# Redesigning a nanobody against a NUDIX hydrolase

The target is a NUDIX hydrolase from Pseudodonghicola: MSGKNGKPRKQYGALPFIQVGGKLRVVLITSRTHQNWIFPKGNRVPGRSGADSALQEAREEAGVIGRRWGRMKLRGIVDHPDGKIDLTLYPMRVERLRTSWPEAHQRRRVLVSVCEGEKLLTFKASRRMLRQWAAHFRNLPAEAGGGLSRSRSSQDSRARSGCR

The starting binder is this nanobody: QVQLVESGGGLVQAGGSLRLSCAASRSIDIFVSMGWYRQAPGKQRELVADILSDGGTTYADSVKGRFTIARDNAKNTAYLQMNSLKPEDTAVYYCNALELENLGKPLWGQGTQVTVSS

Predicted starting complex, target first:
């Protein structure tokens, strides 16, 4: 949605991620009104930074508890039918996935591979930001990605979506 | 708190089969994933297979087509069926699990030895 001066409305979200089985995975949720697959996001919380607002939205919307990944952020314009959104996403390492959280009954939540996430995400800007994060993560030193070689793991995705 | 106990290891001739079990002391519904890693002497611990709560599986290239991972929620157990075993599969196999509420601290079993003789 555009702001009062015609500029896109600013929103702040988290890109919640974790490595499971040598594979980068992300948390997605559905939007309440249109059931679009999105990252958790919202307006800046008064008195909080964009990053802290994003972490709060992750807790409330997606039941994700974790920590911001360094100082990196991703930015894009989302072409929503109700107006443009200037979205900033903050990568966030997932430490907990709550089984009960404030919006659990209003939203679906999934933990998916990057490939599956790109297929699910409704908006092109969000898919691009996920690709940017995945590329960044692949270039991190081995100790940042755990004790296993990322290039040596194989994927068997036949059961879900055809992703490797 | 939650404990993982592996069983089913042992000595087997090349070409043989073994089935590893990993029993959890609590319901495995609390895990986002369960799986196996292995470590041979002088080598780094490597992922062998894992299975997510949604049924998605991952296998190392070296075991694809020979090993099958499955979970049985009623028994709180994950299984690794290992067929067509090779001497190169000789290692200590460790069960691994990630709890939804504690993803930063993976659980590990104590390990079970698998030895494949020629």
């Amino acid at each position: 949605m555009s702001g009062k001066n015609g500029k896109p409305r600013k929103q702040y979200g988290a890109l919640p991620f974790i490595q499971v089985g040598g594979k980068l995975r992300v948390v997605l949720i559905t939007s309440r009104t249109h059931q679009n697959w999105i990252f958790p996001k919202g307006n800046r919380v008064p008195g909080r930074s964009g990053a802290d607002s994003a972490l709060q939205e992750a807790r409330e919307e997606a039941g994700v508890i974790g920590r911001r990944w360094g100082r990196m952020k991703l930015r894009g314009i989302v072409d929503h039918p109700d107006g443009k959104i200037d979205l900033t996403l903050y990568p966030m390492r997932v430490e907990r996935l709550r089984t009960s959280w404030p919006e659990a009954h209003q939203r679906r939540r999934v933990l998916v591979s990057v490939c599956e996430g790109e297929k699910l995400l409704t908006f092109k800007a969000s898919r691009r930001m996920l690709r940017q994060w995945a590329a960044h993560f692949r270039n991190l030193p081995a100790e940042a990605g755990g004790g296993l070689s990322r290039s040596r793991s194989s994927q068997d995705s036949r059961a879900r979506s055809g992703c490797r | 708190q939650v404990q993982l106990v592996e069983s089913g290891g042992g000595l087997v001739q090349a070409g043989g089969s073994l089935r590893l079990s990993c029993a959890a002391s609590r319901s495995i519904d609390i895990f986002v994933s369960m799986g196996w890693y292995r470590q041979a002497p002088g080598k780094q611990r490597e992922l062998v297979a894992d299975i997510l709560s949604d049924g998605g599986t991952t296998y190392a290239d070296s075991v694809k087509g020979r090993f099958t991972i499955a979970r049985d929620n009623a028994k709180n157990t994950a299984y690794l069926q290992m067929n067509s075993l090779k001497p190169e599969d000789t290692a200590v196999y460790y069960c691994n699990a990630l709890e939804l509420e504690n993803l930063g601290k993976p659980l590990w079993g104590q390990g079970t030895q698998v030895t494949v003789s020629s």

All structures and binding effects described here are predicted by computation, and none has been measured.

## 1. D50S

With D50S in CDR2, the binder is predicted to hold the target more loosely. Serine keeps the aspartate's hydrogen bond to the backbone of target G21 and also rests against that residue. However, the binder shifts position and its CDR3 contacts rearrange, which may account for the loss. The starting sequence remains the working design.

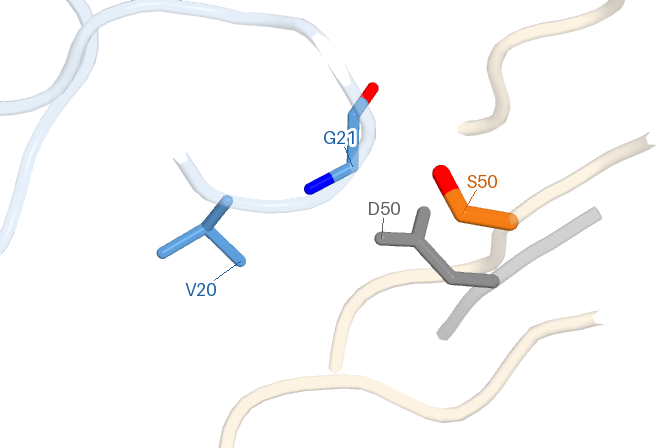
D50S near target V20 and G21, with the old side chain gray, the new one orange and target residues blue. Only one of the repeated predictions is pictured each time, with dashes for its possible hydrogen bonds; the text goes by what most predictions agree on, which may be fewer bonds.

## 2. Y59D

Bearing Y59D in CDR2, the candidate binds with about the same predicted strength. The tyrosine only grazes target D156, and the aspartate makes no lasting contact, so there seems little to lose here. The change is not kept.

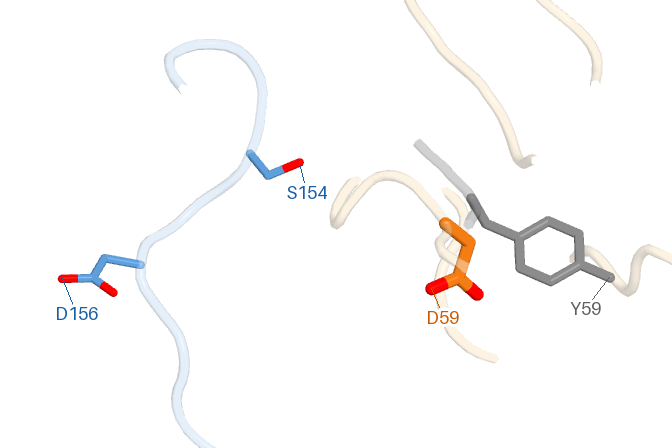
Y59D with target S154 and D156.

## 3. E101Y and G104V

Taken together, E101Y and G104V in CDR3 appear neutral for computed binding. Tyrosine gives up the glutamate's salt bridge to target R96, its contact with R98 and its hydrogen bond to the T99 backbone. Valine meanwhile settles against target E95. The effects may cancel, or both may be small. Neither change is kept.

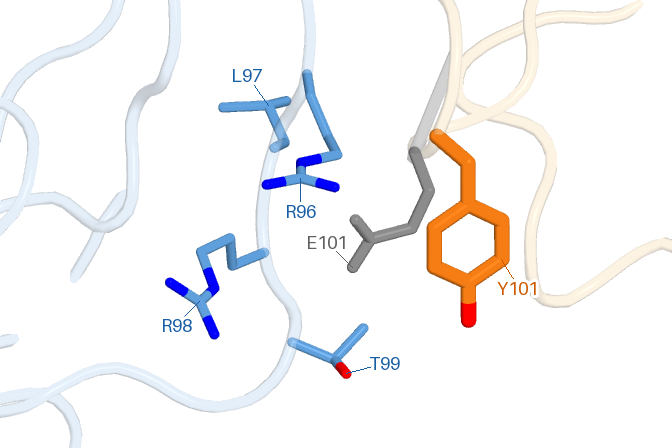
E101Y with target R96, L97, R98 and T99.

## 4. T58N and G104N

Engineered into the working design, T58N and G104N tighten predicted binding. In CDR2, N58 replaces glancing contacts with hydrogen bonds to target K23 and the G21 backbone, while binder D50 loses its bond to that backbone. In CDR3, N104 lies against target E95, which glycine only brushed. Binder V32 also gains contact with target L111. Either asparagine could be responsible, and both are carried forward.

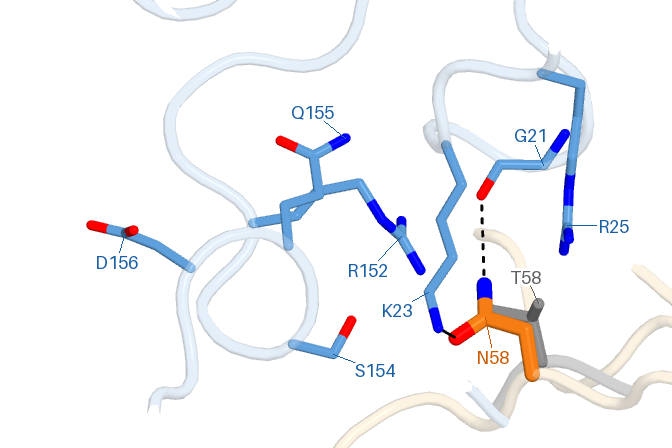
T58N with target residues including G21, K23, R25 and D156.

## 5. V32L

Think of V32L in CDR1 as an upgrade to predicted binding. Valine touches target V20 and L111, whereas leucine meets L97 and L111. The longer side chain probably fits this hydrophobic patch better, even though binder N58 loses its hydrogen bond to target G21. L32 joins the working design.

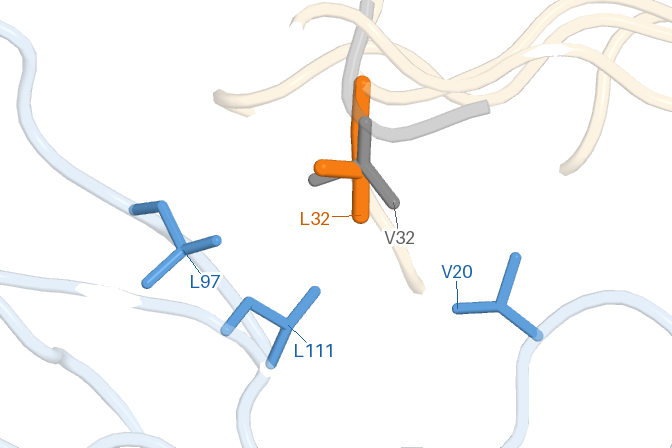
V32L with target V20, L97 and L111.

## 6. L32N, N58K and L103P

With L32N, N58K and L103P, predicted binding is far looser, and the candidate cannot be placed reliably on the target. The old contacts suggest why. Asparagine brings a polar group to target L97 and L111, and lysine puts a positive charge beside target K23. Proline lacks the amide hydrogen that binder L103 may need for backbone pairing with target E95. The effects cannot be separated, and all three changes are dropped.

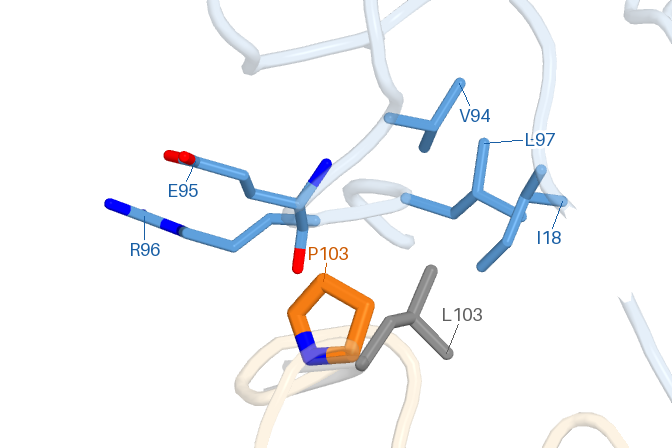
L103P laid onto the earlier design's pose, with target I18 and V94 through L97.

## 7. L103V

Bearing L103V in CDR3, the binder is expected to bind less strongly. Valine keeps the backbone hydrogen bond to target E95 and touches I18 and V94, but loses leucine's contacts with R96 and L97. It seems too short to span this site, so L103 stays.

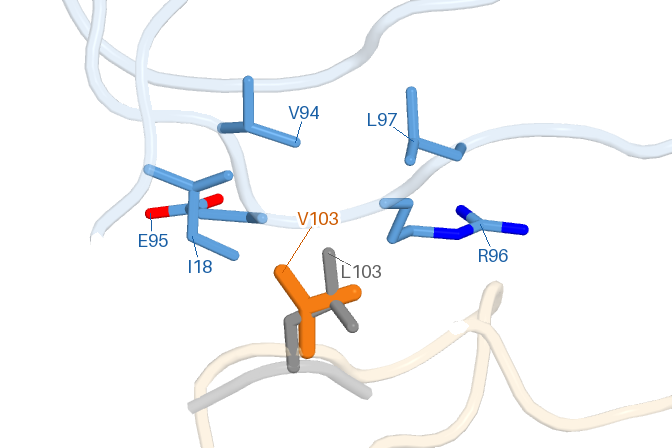
L103V with target I18 and V94 through L97.

## 8. D54S, G56N and L100M

Taken as a group, D54S, G56N and L100M appear to favor binding in the model. In CDR2, position 54 makes no stable contact before or after, and N56 gains only a faint one with target E116. In CDR3, M100 retains leucine's packing and backbone hydrogen bond with target L97. These contacts do not explain the gain. All three changes enter the working design.

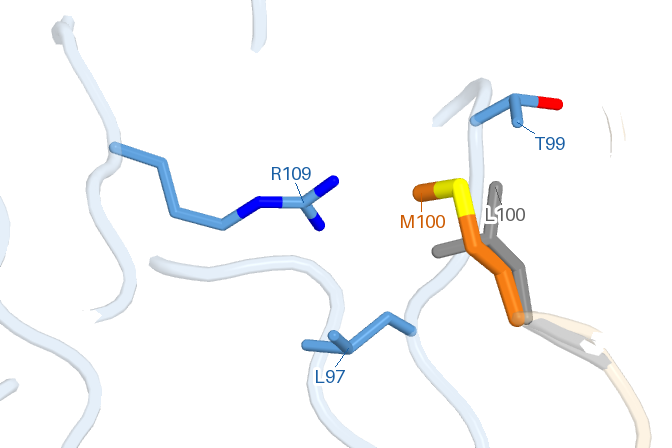
L100M with target L97, T99 and R109.

## 9. L103I

Introduced into the working design, L103I loosens predicted binding. Isoleucine meets the same target residues, I18, E95, R96 and L97, and keeps the backbone hydrogen bond, so reach alone cannot explain the preference for leucine. Both isoleucine and valine branch next to the backbone, a shape that may fit poorly here. L103 is retained.

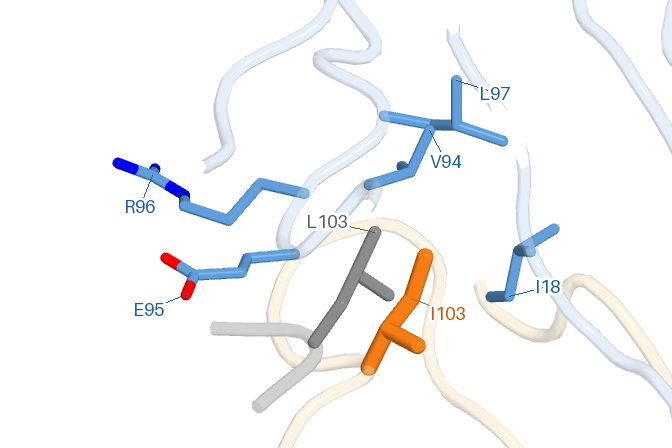
L103I with target I18 and V94 through L97.

## 10. L32M and E101D

Think of L32M with E101D as a downgrade to computed binding. Methionine keeps target L111 but trades L97 for V20, resembling the earlier valine. The shorter aspartate loses the salt bridges that binder E101 now makes with target R96 and R98, along with the hydrogen bond to T99. Either loss could matter, and neither change is kept.

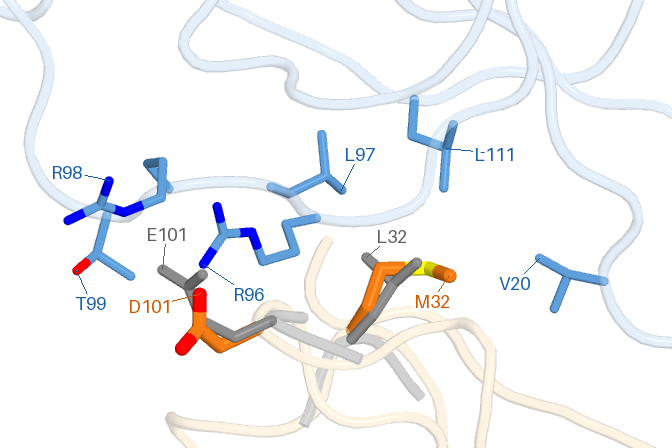
E101D and L32M with target V20, R96 through T99, and L111.

## 11. N102D and K105E

With N102D and K105E in CDR3, the candidate is predicted to bind much like the working design. Position 102 only skims target E95 in either form, and position 105 has no regular partner. New hydrogen bonds from binder E101 to target R96 and from binder N104 to target R93 bring no evident benefit. The pair is set aside.

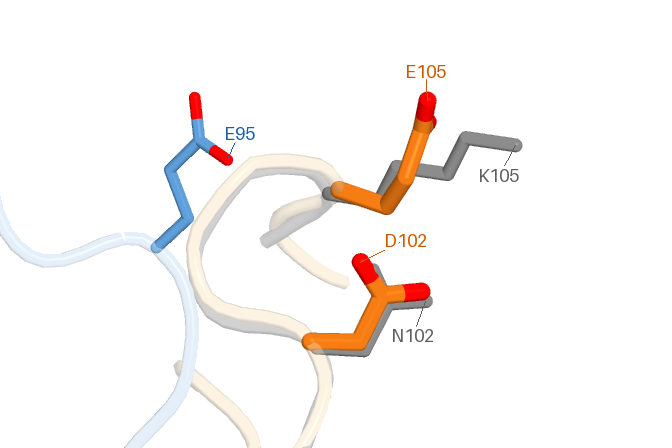
N102D and K105E with target E95.

## 12. D29P, I30P and K105E

Bearing D29P and I30P in CDR1 and K105E in CDR3, the binder has essentially unchanged predicted strength. None of these positions engages the target consistently, before or after, which may explain why even prolines and a charge reversal are tolerated. The working design stands.

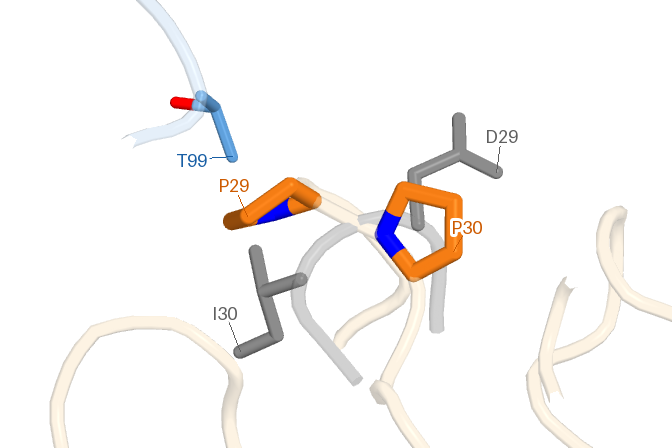
D29P and I30P with target T99.

## 13. L98F

Taken on its own, L98F in CDR3 appears to disfavor modelled binding. Both side chains lean on target V20, so the contacts offer no clear cause. The larger, rigid ring may be harder to accommodate. L98 stays.

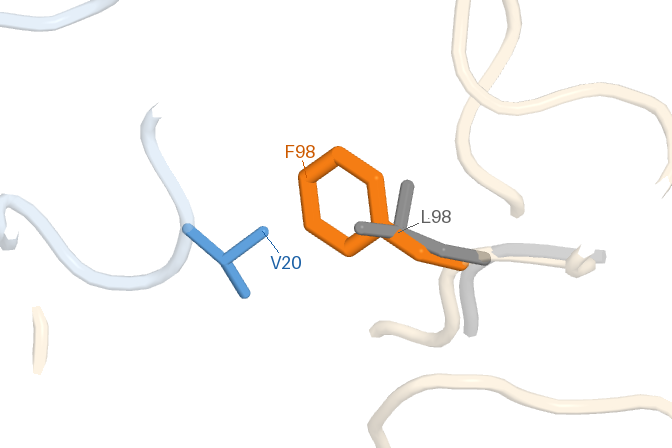
L98F with target V20.

## 14. D50T, L52G and L103S

Built into the working design, D50T, L52G and L103S greatly loosen predicted binding, leaving no trustworthy bound arrangement. Binder D50 has only marginal contacts to lose, but glycine removes the side chain that rests on target R25. Serine is small and polar where leucine meets target I18 and L97. Lost packing is a plausible cause, though no change is isolated. All are discarded.

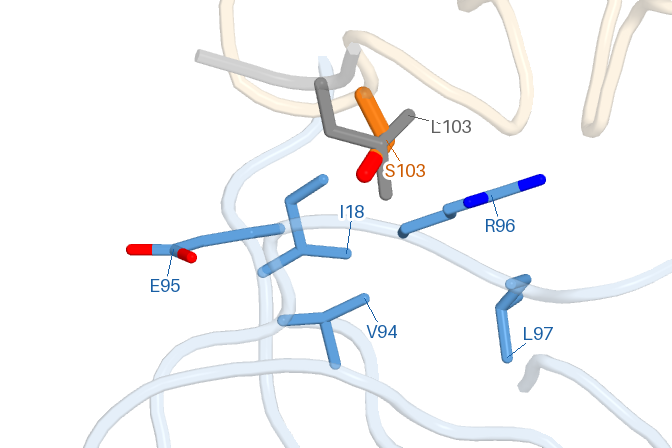
L103S with target I18 and V94 through L97.

## 15. L32I, L52D and N58D

Think of L32I, L52D and N58D as a large downgrade to predicted binding. Binder D52 and D58 form salt bridges with target R25 and K23 respectively, yet binder I32 loses target L97 and the nanobody shifts. Surface salt bridges often barely repay the cost of stripping water from their charges, and here they may fail to replace leucine packing. None of the changes is kept.

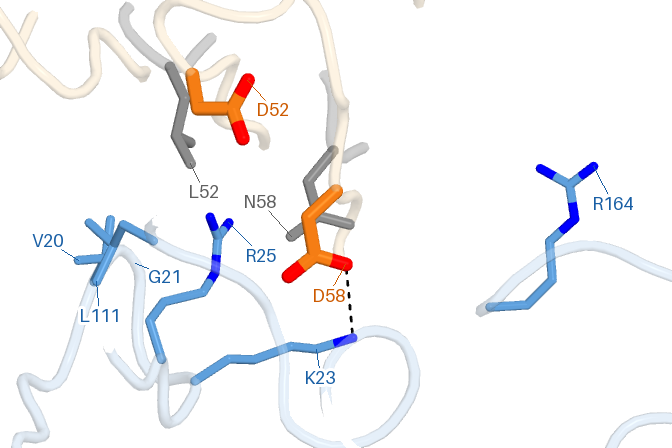
N58D and L52D with target residues including V20, G21, K23 and R25.

## 16. E99Q and N102D

With E99Q and N102D in CDR3, computed binding is about that of the working design. Position 99 finds no steady partner either way, and position 102 stays at the fringe of target E95. Binder N104 again gains a hydrogen bond to target R93 without apparent reward. Neither change is adopted.

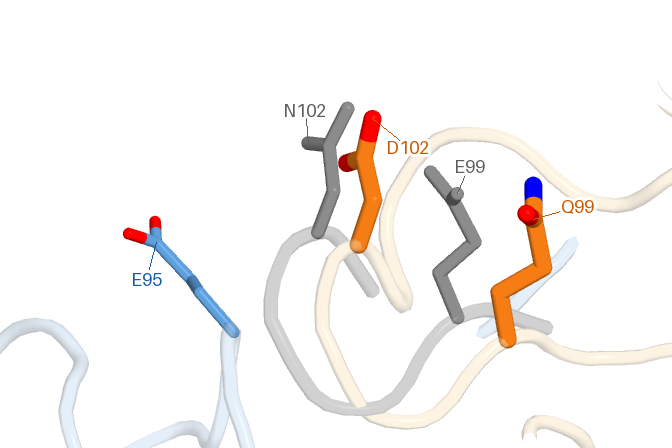
N102D and E99Q with target E95.

## 17. F31L and E101N

Bearing F31L and E101N, the candidate is expected to bind with similar strength. Position 31 in CDR1 makes no persistent contact in either form. N101 loses the salt bridges to target R96 and R98 and the hydrogen bond to T99. As in candidate 3, these interactions seem dispensable, unless the accompanying change compensates. The working design is unchanged.

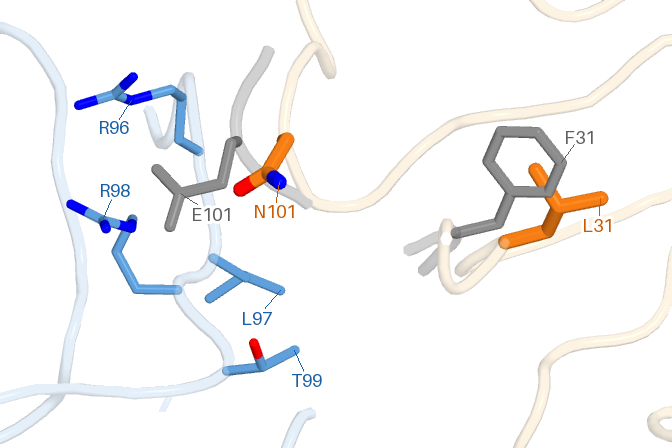
E101N and F31L with target R96 through T99.

## 18. N102D

Taken alone, N102D appears neutral for predicted binding. Both side chains only brush target E95, and an added backbone hydrogen bond between binder E101 and target R96 makes no evident difference. This agrees with candidates 11 and 16, and the change is not kept.

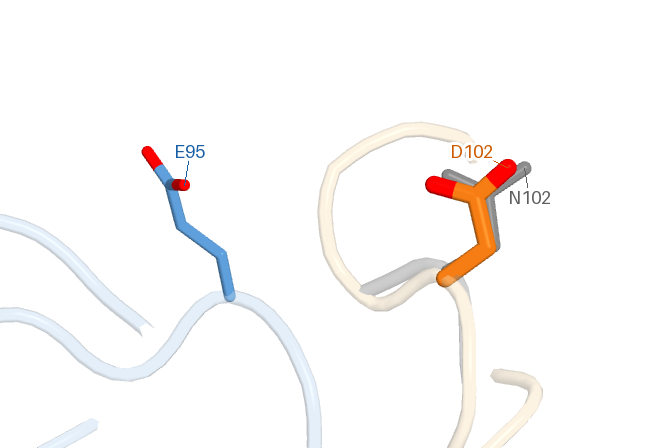
N102D with target E95.

## The final design and what the target favors

The best design is candidate 8, which carries V32L, D54S, G56N, T58N, L100M and G104N. It is predicted to bind far better than the start, and its interface is modelled with confidence.

Its sequence is: QVQLVESGGGLVQAGGSLRLSCAASRSIDIFLSMGWYRQAPGKQRELVADILSSGNTNYADSVKGRFTIARDNAKNTAYLQMNSLKPEDTAVYYCNALEMENLNKPLWGQGTQVTVSS

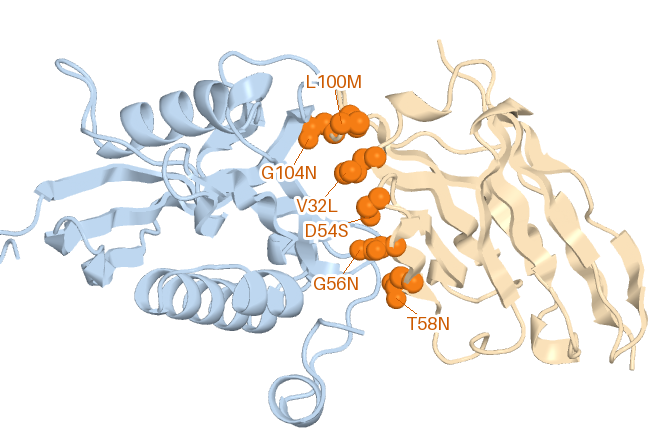
The final complex, with the target pale blue, the binder pale orange and side chains that differ from the start as orange spheres.

The predictions favor well-fitted aliphatic side chains against the target's strands. Binder position 103 prefers leucine, which spans target I18 and E95 through L97 and pairs with the E95 backbone. Leucine is also favored at binder position 32, bridging target L97 and L111, and at position 98, against target V20. Binder M100 adds packing and backbone pairing with target L97, although its advantage over leucine is not isolated.

Around this core, binder L47 in the framework covers target G21, and binder L52 lies against target R25. Neutral, polar asparagines at binder positions 58 and 104, favored as a pair, meet target K23 and E95. Binder E101 pairs with target R96 and R98 but appears replaceable in some combinations, while the changes tried at positions 29 to 31, 59, 99, 102 and 105 seem to matter little.

The predictions argue against valine or isoleucine at binder position 103, phenylalanine at 98 and serine at 50. They most strongly disfavor combinations that replace interface leucines with small, polar or charged residues, even when new salt bridges form.